Designing an antibody against Pyrococcus horikoshii PH0637

The starting design is an antibody Fv that sets loops from its heavy chain (HC) and light chain (LC) against helices and loops of the UPF0111 protein PH0637. All structures and outcomes here are computed, and none is measured.

Target sequence: MIKMQVWKKLFAKSPFKPLIRHAEVVVQTVETLEKALDSWARGDYENMKEYAKKVDDLEDIADKIKSELRDSITSKLLMPVQRTDILEYLHMQDKIADAAEDTAKWLLIKRNLDSIPNDIKDIILKMGKESIKAAKLVYEAIKQLDNVLESGFAEKEIKKEYKIIKQIEEVESKIDGLDSKLMEIVFTSELDWKDGLYILNIARTLSNISDKAKDTAERIRVLMNK

Starting design: VH: QVQLVQSGAEVKKPGASVKVSCETSGYTFTRYYISWVRQAPGHGLEWMGWISAYNGRTNYAQKLQGRVTMTTDTSTSTAYMELRSLRSDDTAVYYCARTSYLPGDYVRFDYWGQGTLVTVSS VL: DIQMTQSPSSVSASVGDRVTITCRASQGISSYLAWFQHKPGKAPKLLIYKASTLESGVPSRFSGSGSGTDFTLTISSLQPEDFATYYCQQYNTFPYTFGQGTRLEIK

Predicted structure:
Amino acid sequence: MIKMQVWKKLFAKSPFKPLIRHAEVVVQTVETLEKALDSWARGDYENMKEYAKKVDDLEDIADKIKSELRDSITSKLLMPVQRTDILEYLHMQDKIADAAEDTAKWLLIKRNLDSIPNDIKDIILKMGKESIKAAKLVYEAIKQLDNVLESGFAEKEIKKEYKIIKQIEEVESKIDGLDSKLMEIVFTSELDWKDGLYILNIARTLSNISDKAKDTAERIRVLMNK
Amino acid sequence: QVQLVQSGAEVKKPGASVKVSCETSGYTFTRYYISWVRQAPGHGLEWMGWISAYNGRTNYAQKLQGRVTMTTDTSTSTAYMELRSLRSDDTAVYYCARTSYLPGDYVRFDYWGQGTLVTVSS
Amino acid sequence: DIQMTQSPSSVSASVGDRVTITCRASQGISSYLAWFQHKPGKAPKLLIYKASTLESGVPSRFSGSGSGTDFTLTISSLQPEDFATYYCQQYNTFPYTFGQGTRLEIK
Repeated sequence: MIKMQVWKKLFAKSPFKPLIRHAEVVVQTVETLEKALDSWARGDYENMKEYAKKVDDLEDIADKIKSELRDSITSKLLMPVQRTDILEYLHMQDKIADAAEDTAKWLLIKRNLDSIPNDIKDIILKMGKESIKAAKLVYEAIKQLDNVLESGFAEKEIKKEYKIIKQIEEVESKIDGLDSKLMEIVFTSELDWKDGLYILNIARTLSNISDKAKDTAERIRVLMNK
Repeated sequence: QVQLVQSGAEVKKPGASVKVSCETSGYTFTRYYISWVRQAPGHGLEWMGWISAYNGRTNYAQKLQGRVTMTTDTSTSTAYMELRSLRSDDTAVYYCARTSYLPGDYVRFDYWGQGTLVTVSS
Repeated sequence: DIQMTQSPSSVSASVGDRVTITCRASQGISSYLAWFQHKPGKAPKLLIYKASTLESGVPSRFSGSGSGTDFTLTISSLQPEDFATYYCQQYNTFPYTFGQGTRLEIK
């Protein structure tokens, strides 16, 4: 809190700008995943495959940005901000992109989706939309943390930050509800067991996107309370 | 002006095969499925299966598995349904239907062929 | 396979009447249900898809409702051209099955 104010005066730049740059790529990654999911649900394997490749490329970019930031922080011993807190945030935020790539990898496994009931596809698409919303809220949260610093930790700006964090928690809770509904359908229908495993693994990777978004939001709480 | 025009009525003996054609026009053939549906006299509609005009993938009703083959010819925008080892209870009007497919939202059987009567009698 | 059961099997009605046809699925199909009109010697005609969405060019006197297992087709004011057989079809789970039909006749 006080250290961040002194940092700003001495260095003229927010320590959060690189994290915002990384978050932009994470958002692009999950937005591309949504396009892959839409193509997947339509049975359009070739377009889904192209979007899944783009998800992989964007995750690679996010990973490279993370590595550059990690190396820069490690090689600069004069950093006045707690290095561990920045690295922990970056780690959680990067896990959002990793989970999106995991989802894309699962989508590629099955070329013919005719055996998958449409209500299951609908729930997966809803989970995807909510997961993307969670990732976008993380982007807004890290941008708002920059505003909190710029304002000198004004109560008004801190309240805005907590509101965003609460929205992330609400989205995660909604995804838990969708996952429970999906689990019930999978285990109470006459779905082939391989299709069931396939669907539940997709759902797990989508839930992981929102779980990591929630974890990232908790790191913002830590950064604010210093 | 989407149209599906089917081949003419056929009379067959038990044990024979029939191949019904469905020539399409007025839309991009490779972007849709073609479903096949039949109606026996005095009975309701029965979905037989479908074929993707994009990649030729098929899915058949279990009752007909092993006796039915669905194919497409993208150069003529035509779908085909062949039913083998015909029995008297295969007597029906056979329809092709364009299937607009958006899983997770809707599947629309929006345009249908005129029907093809296949009669199986000794 | 998902069984689709329509009620009634037939109905006699007069022009101007309100007619209601029901369709029940043997297991949940969410809203993945279509309604078709079928007249002798003609192809089936799509009326409604996704339980309640009216197909383009279909008169607004037709409406659909329901989700899960119980669905309804309603004709608010019957017209002479509406005498036909009506089918529901689920398209949630392969194979996509039809109801047995409801025959709507002139009283």

Numbering runs sequentially along each chain; antibody residues are marked HC or LC, and unmarked residues are the target's. HC Tyr101, HC Leu102 and HC Pro103 gather around Arg42, with the tyrosine hydrogen bonding to Lys121. HC Trp50 bonds to Asp114, and HC Arg57 rests against Asn112. LC Ser30 and LC Tyr32 lie against Asp119, while LC Tyr91 hydrogen bonds to Asn118, and LC Asn92 to both Asn118 and Asp119. This design is the first baseline.

What happens with HC Y33G and LC F94W?

The pair is predicted to impair binding slightly, so the baseline stays. Both original rings graze Asp114. Glycine gives up that touch, while LC Trp94 presses against Asp114 and hydrogen bonds to its backbone. HC Pro103 loses contact with Lys121, which may help offset the gain.

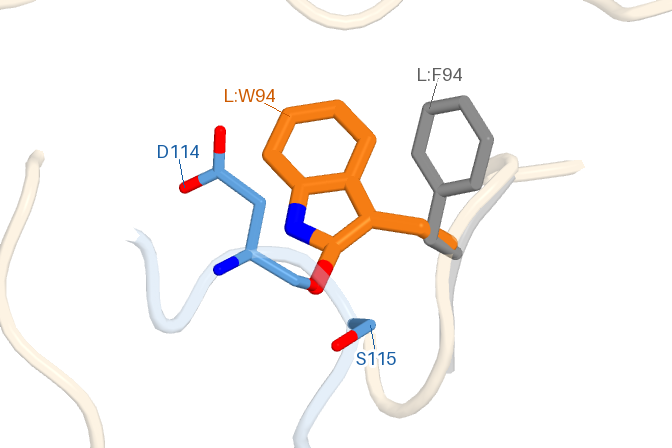
LC F94W is shown near target Asp114 and Ser115, with the old side chain gray, the new one orange and target residues blue. Throughout, dashed lines are the polar contacts of just the one model drawn; the text goes by what most predictions agree on, which may be fewer bonds.

What about HC Y33G with HC Y106W and LC K50Y?

This design is predicted to improve binding and becomes the baseline. HC Trp106 just reaches Asp122, where tyrosine had no lasting contact. HC Gly33 loses the touch on Asp114, and LC position 50 stays clear of the target. Elsewhere, HC Tyr54 bonds to Asn47, HC Pro103 meets Leu125 and LC Gln27 meets Glu190, though HC Trp50 stops resting on Asp114. The gain may come from a resettled interface.

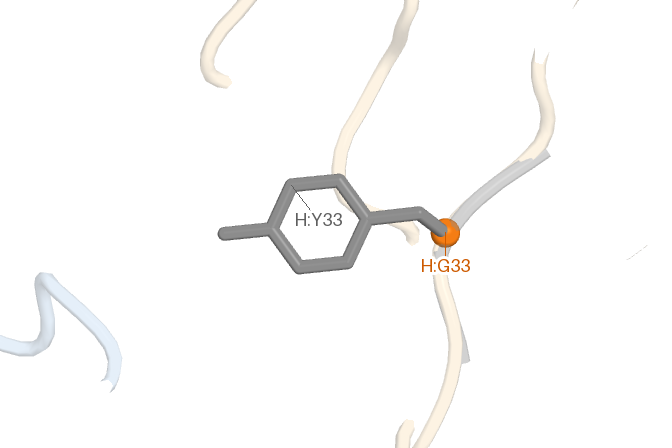
HC Y33G is shown with the old binder laid onto the new pose and no target residue close enough to draw.

How do HC R31D, HC V107E and LC Y50K fare?

They slightly impair predicted binding and are dropped. HC position 31 stays off the target, HC Glu107 skims Asn118 as valine did, and LC Lys50 brushes Asp122. HC Trp106 gains contact with Ala41, Asn118 and Lys121, while HC Leu102 leaves Arg42. Extra negative charge may suit this acidic patch poorly, but the contacts give no clear cause.

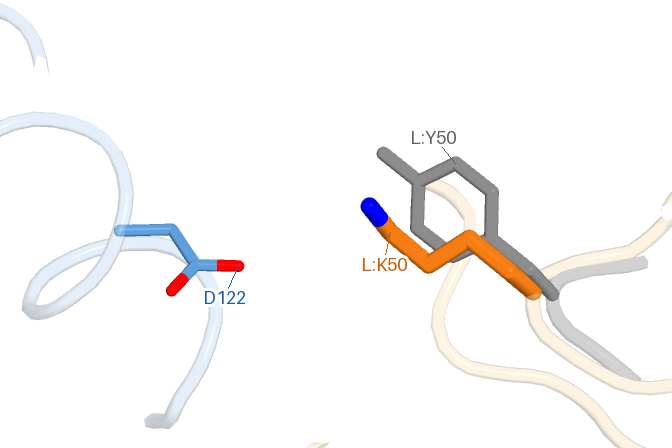
LC Y50K is shown with target Asp122.

What do LC S30Y and LC Y50K do together?

Binding is predicted to be impaired, and the baseline holds. In the baseline, LC Ser30 hydrogen bonds to Asp119. Tyrosine still lies against that residue and reaches Ile185, but loses the bond, while LC Lys50 again brushes Asp122. A short hydroxyl side chain probably serves the carboxylate better than a long ring.

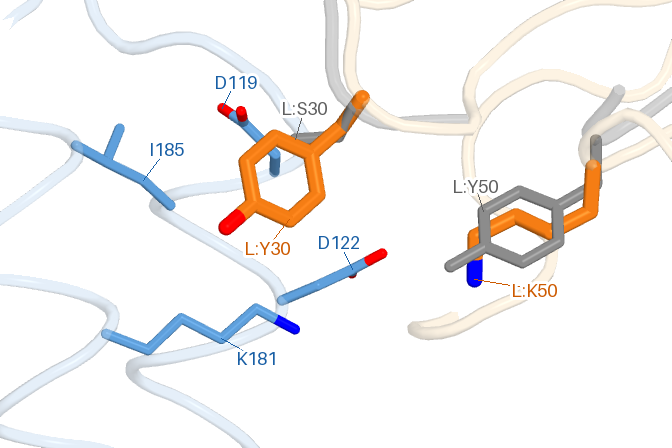
LC S30Y and LC Y50K are shown with target Asp119, Asp122, Lys181 and Ile185.

What if HC G33Y and LC Y50K restore two starting residues?

This is predicted to improve binding slightly, giving a new baseline. Neither position holds the target before or after, so the effect seems indirect. HC Tyr101 gains bonds to Asn118 and Lys121, and HC Asn59 settles against Asp114, while HC Tyr54, LC Gln27 and LC Phe94 loosen from Asn47, Glu190 and Asp114, respectively. Only HC Y106W now differs from the start, which isolates it as a predicted gain, plausibly because the larger ring covers more surface.

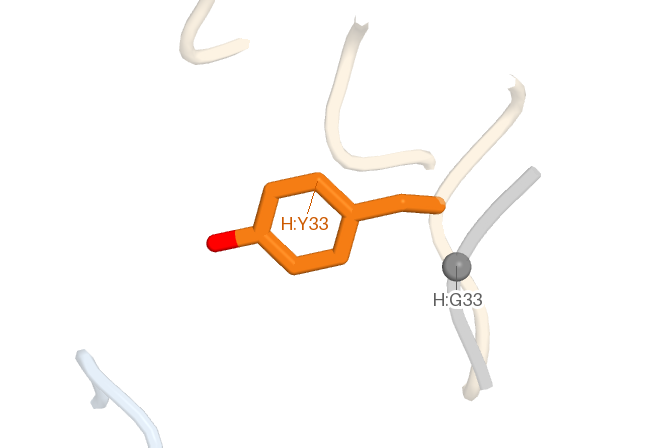
HC G33Y is shown with no target residue close enough to draw.

What comes of HC Y33G with LC A34N?

Predicted binding is about the same, and neither change is kept. Neither position has a lasting target contact, old or new. HC Asn55 bonds to the Gly43 backbone, and LC Gln27 and LC Phe94 regain their contacts. HC Tyr101 loses its bonds and HC Asn59 eases off Asp114, apparently an even trade.

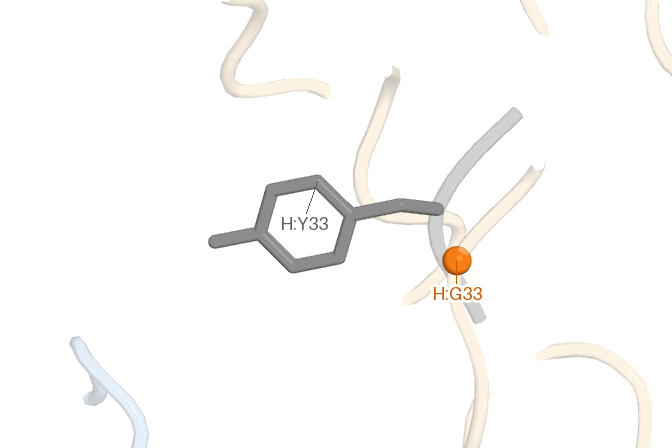
HC Y33G is shown without target residues, as none is near enough.

How does a design with HC R31D, HC Y33G and HC L102Y compare?

It probably impairs predicted binding and is set aside. HC Tyr102 lies against Arg42 as leucine did, and the other two positions remain off the target. HC Asn59 loses its hold on Asp114 and HC Tyr101 its bond to Asn118, perhaps outweighing new bonds from HC Tyr54 to Asn47 and HC Asn55 to Gly43.

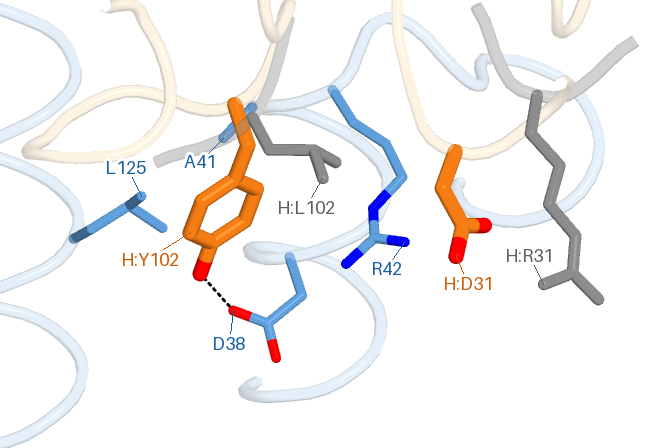
HC L102Y and HC R31D are shown with target Asp38, Ala41, Arg42 and Leu125.

And HC L102E, again with HC R31D and HC Y33G?

The combination is predicted to impair binding slightly, leaving the baseline in place. Of the three, only HC Glu102 meets the target, replacing leucine's packing against Arg42 with a salt bridge. HC Gly104 gains a backbone bond to Asp122, but HC Tyr101 loses its bonds to Asn118 and Lys121. A salt bridge must repay the cost of shedding water, and this one may bring little net benefit.

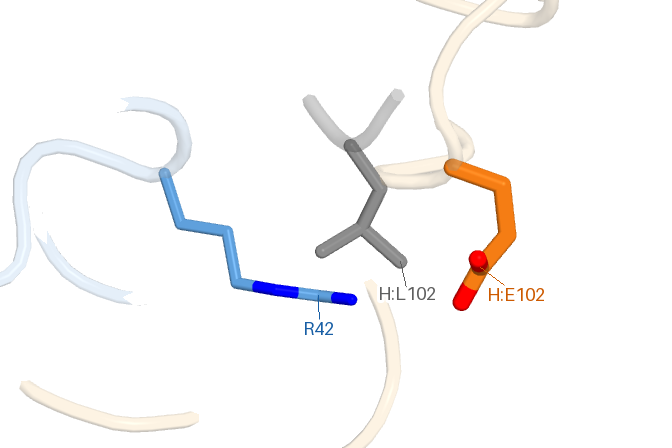
HC L102E is shown with target Arg42.

What does HC P103F do alongside HC R31D and HC Y33G?

Together they are predicted to impair binding and are not kept. Phenylalanine retains proline's contact with Leu125 and adds Ala41, while the other two positions stay clear. LC Tyr96 gains a bond to Asn118, but HC Tyr101 again loses its bonds. Proline's rigidity may shape this loop in a way that extra surface cannot replace.

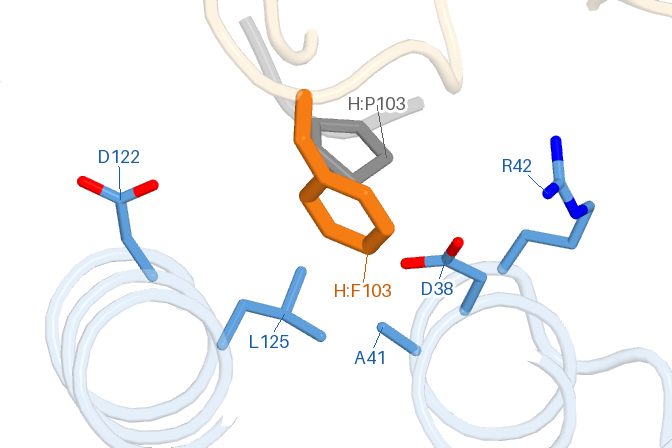
HC P103F is shown with target Asp38, Ala41, Arg42, Asp122 and Leu125.

What if HC R31D and HC Y33G join LC G28S, LC A34N and LC F94Y?

The set is predicted to improve binding, and all five changes enter the baseline. LC Tyr94 sits against Asp114, which phenylalanine only grazed; the other four have no lasting target contact before or after. LC Tyr96 gains a bond to Asn118, while HC Tyr101 loses its bonds and HC Leu102 leaves Arg42, so those contacts appear dispensable. The more polar ring may suit Asp114, but no single change can take the credit.

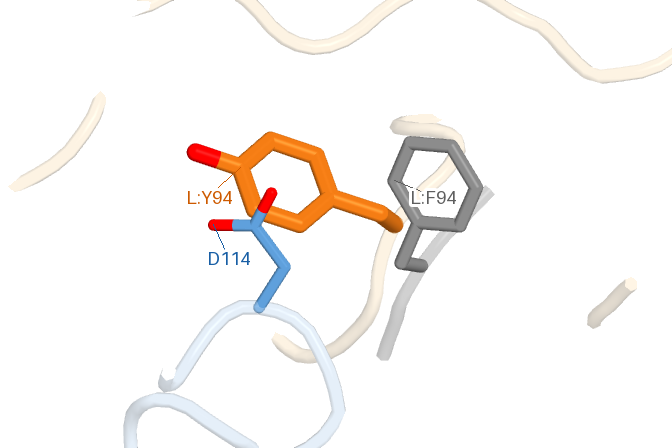
LC F94Y is shown with target Asp114.

What follows from HC S52R, LC N34A and LC T93Y?

Predicted binding hardly moves, so the baseline stands. HC Arg52 skims Arg42, which serine did not, and LC Tyr93 rests on Pro117, which threonine only brushed. LC position 34 stays off the target. HC Pro103 gains contact with Arg42, but LC Tyr96 loses its bond to Asn118, possibly cancelling the gains.

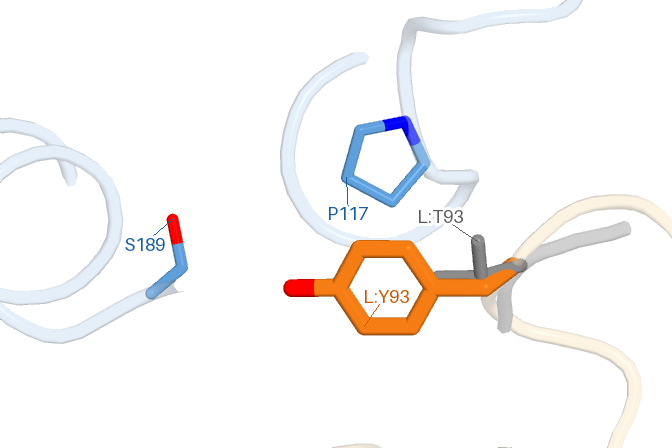
LC T93Y is shown with target Pro117 and Ser189.

How about LC S31D with LC N34A and LC T93Y?

Binding is predicted to stay level, and the baseline is retained. LC Tyr93 again makes fuller contact with Pro117, while LC positions 31 and 34 remain clear of the target. Aromatic rings often pair well with proline, but no benefit shows here.

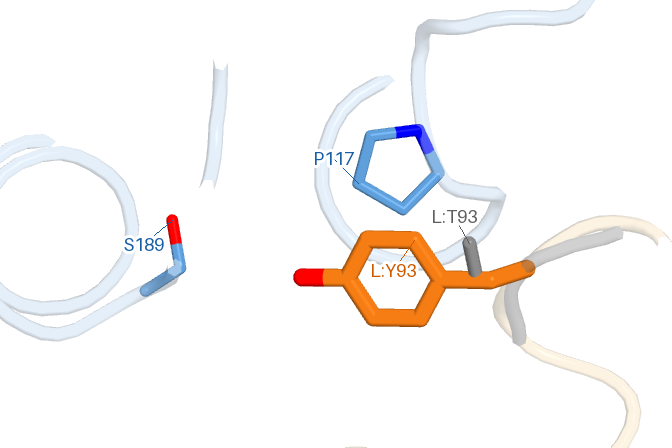
Target Pro117 and Ser189 are drawn beside LC T93Y.

What is the effect of HC V107Y with LC N34A?

The pair is predicted to impair binding and is dropped. HC Tyr107 presses on Asn118, which valine only skimmed, and LC position 34 still makes no contact. Since LC N34A also appears in neutral designs, the tyrosine is the likelier cause, perhaps by crowding the space around Asn118.

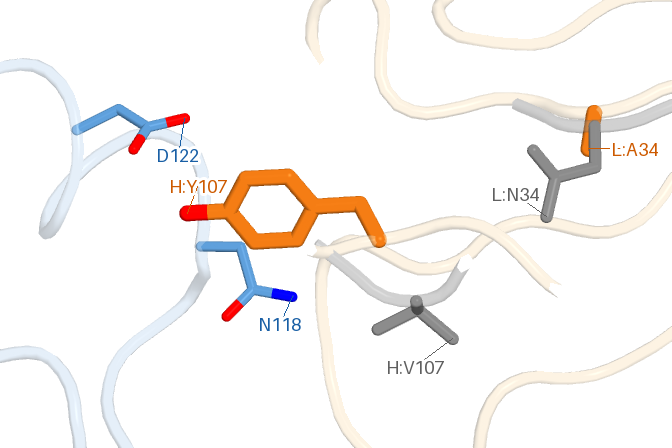
HC V107Y and LC N34A are shown with target Asn118 and Asp122.

What does LC T93Y do alone?

It leaves predicted binding essentially unchanged and is not adopted. The ring turns a light touch on Pro117 into full contact, while LC Tyr96 loses its bond to Asn118. The position seems to tolerate bulk without profiting from it.

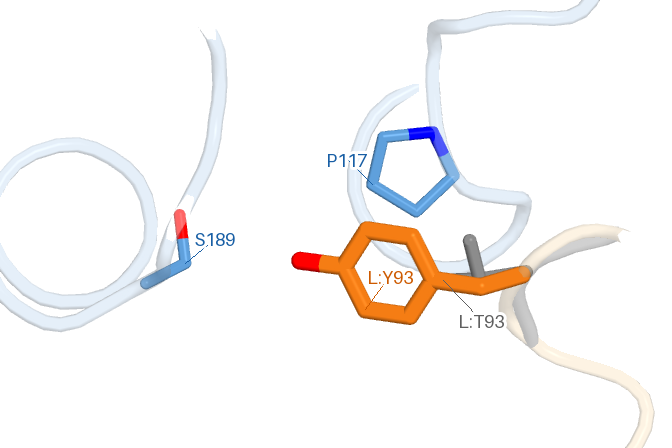
LC T93Y appears next to target Pro117 and Ser189.

And LC S28Y paired with LC T93Y?

The prediction is for much the same binding, so the baseline remains. LC Tyr28 reaches Ile185, where serine had no lasting contact, and LC Tyr93 again covers Pro117. HC Asn55 bonds to the Gly43 backbone, but HC Arg57 loses its salt bridge to Asp114 and HC Trp106 its contact with Lys121. The gains and losses may balance.

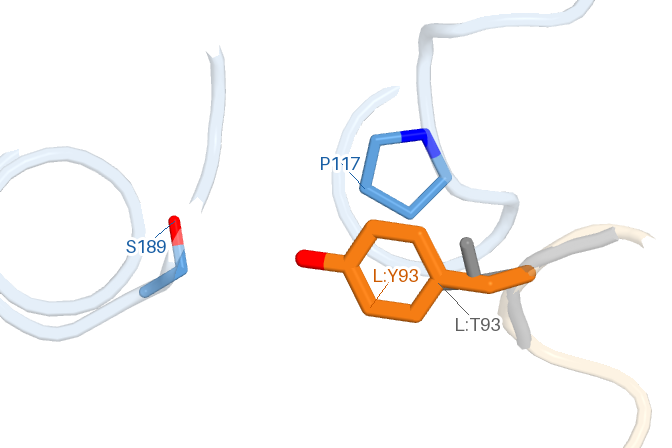
The close-up shows LC T93Y with target Pro117 and Ser189.

The best design overall carries HC R31D, HC Y33G, HC Y106W, LC G28S, LC A34N and LC F94Y. It is predicted to improve binding greatly over the start, and its interface is modelled with confidence.

Final design: VH: QVQLVQSGAEVKKPGASVKVSCETSGYTFTDYGISWVRQAPGHGLEWMGWISAYNGRTNYAQKLQGRVTMTTDTSTSTAYMELRSLRSDDTAVYYCARTSYLPGDWVRFDYWGQGTLVTVSS VL: DIQMTQSPSSVSASVGDRVTITCRASQSISSYLNWFQHKPGKAPKLLIYKASTLESGVPSRFSGSGSGTDFTLTISSLQPEDFATYYCQQYNTYPYTFGQGTRLEIK

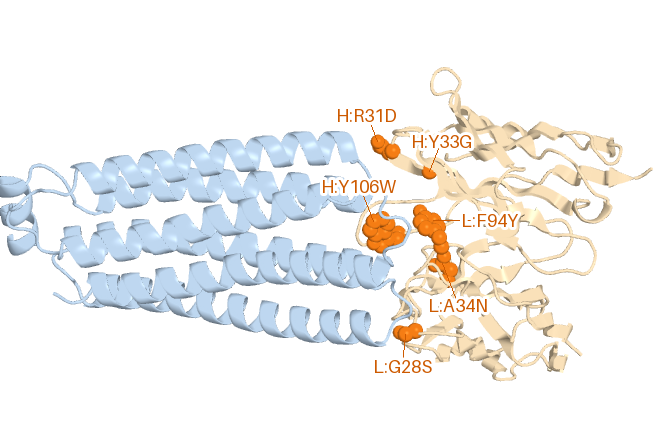
The whole final complex shows the target in pale blue, the binder in pale orange and side chains that differ from the start as orange spheres.

What does this target want from a binder?

The predictions favor hydrogen bonds and aromatic rings around Asn118, Asp119 and Asp122. LC Asn92 bonds to Asn118 and Asp119, LC Tyr96 and the backbone of LC Tyr91 to Asn118, the small LC Ser30 to Asp119, and LC Tyr32 to Asp122. Tryptophan at HC position 106 is the best-supported single change, spanning Ala41, Asn118 and Lys121 and bonding to Asp122.

Around that center, they favor polar or positive partners for Asp114, supplied by HC Arg57, HC Asn59 and LC Tyr94. HC Tyr54 bonds to Asp44 and Asn47, and the compact HC Pro103 sits against Leu125.

They argue against large rings at LC position 30 and HC positions 103 and 107, although each was tried only with other changes. Designs replacing HC Leu102 with tyrosine or glutamate show no predicted gain, nor do those adding tyrosine at LC positions 28 and 93, so extra contact alone is a poor reason to keep a change.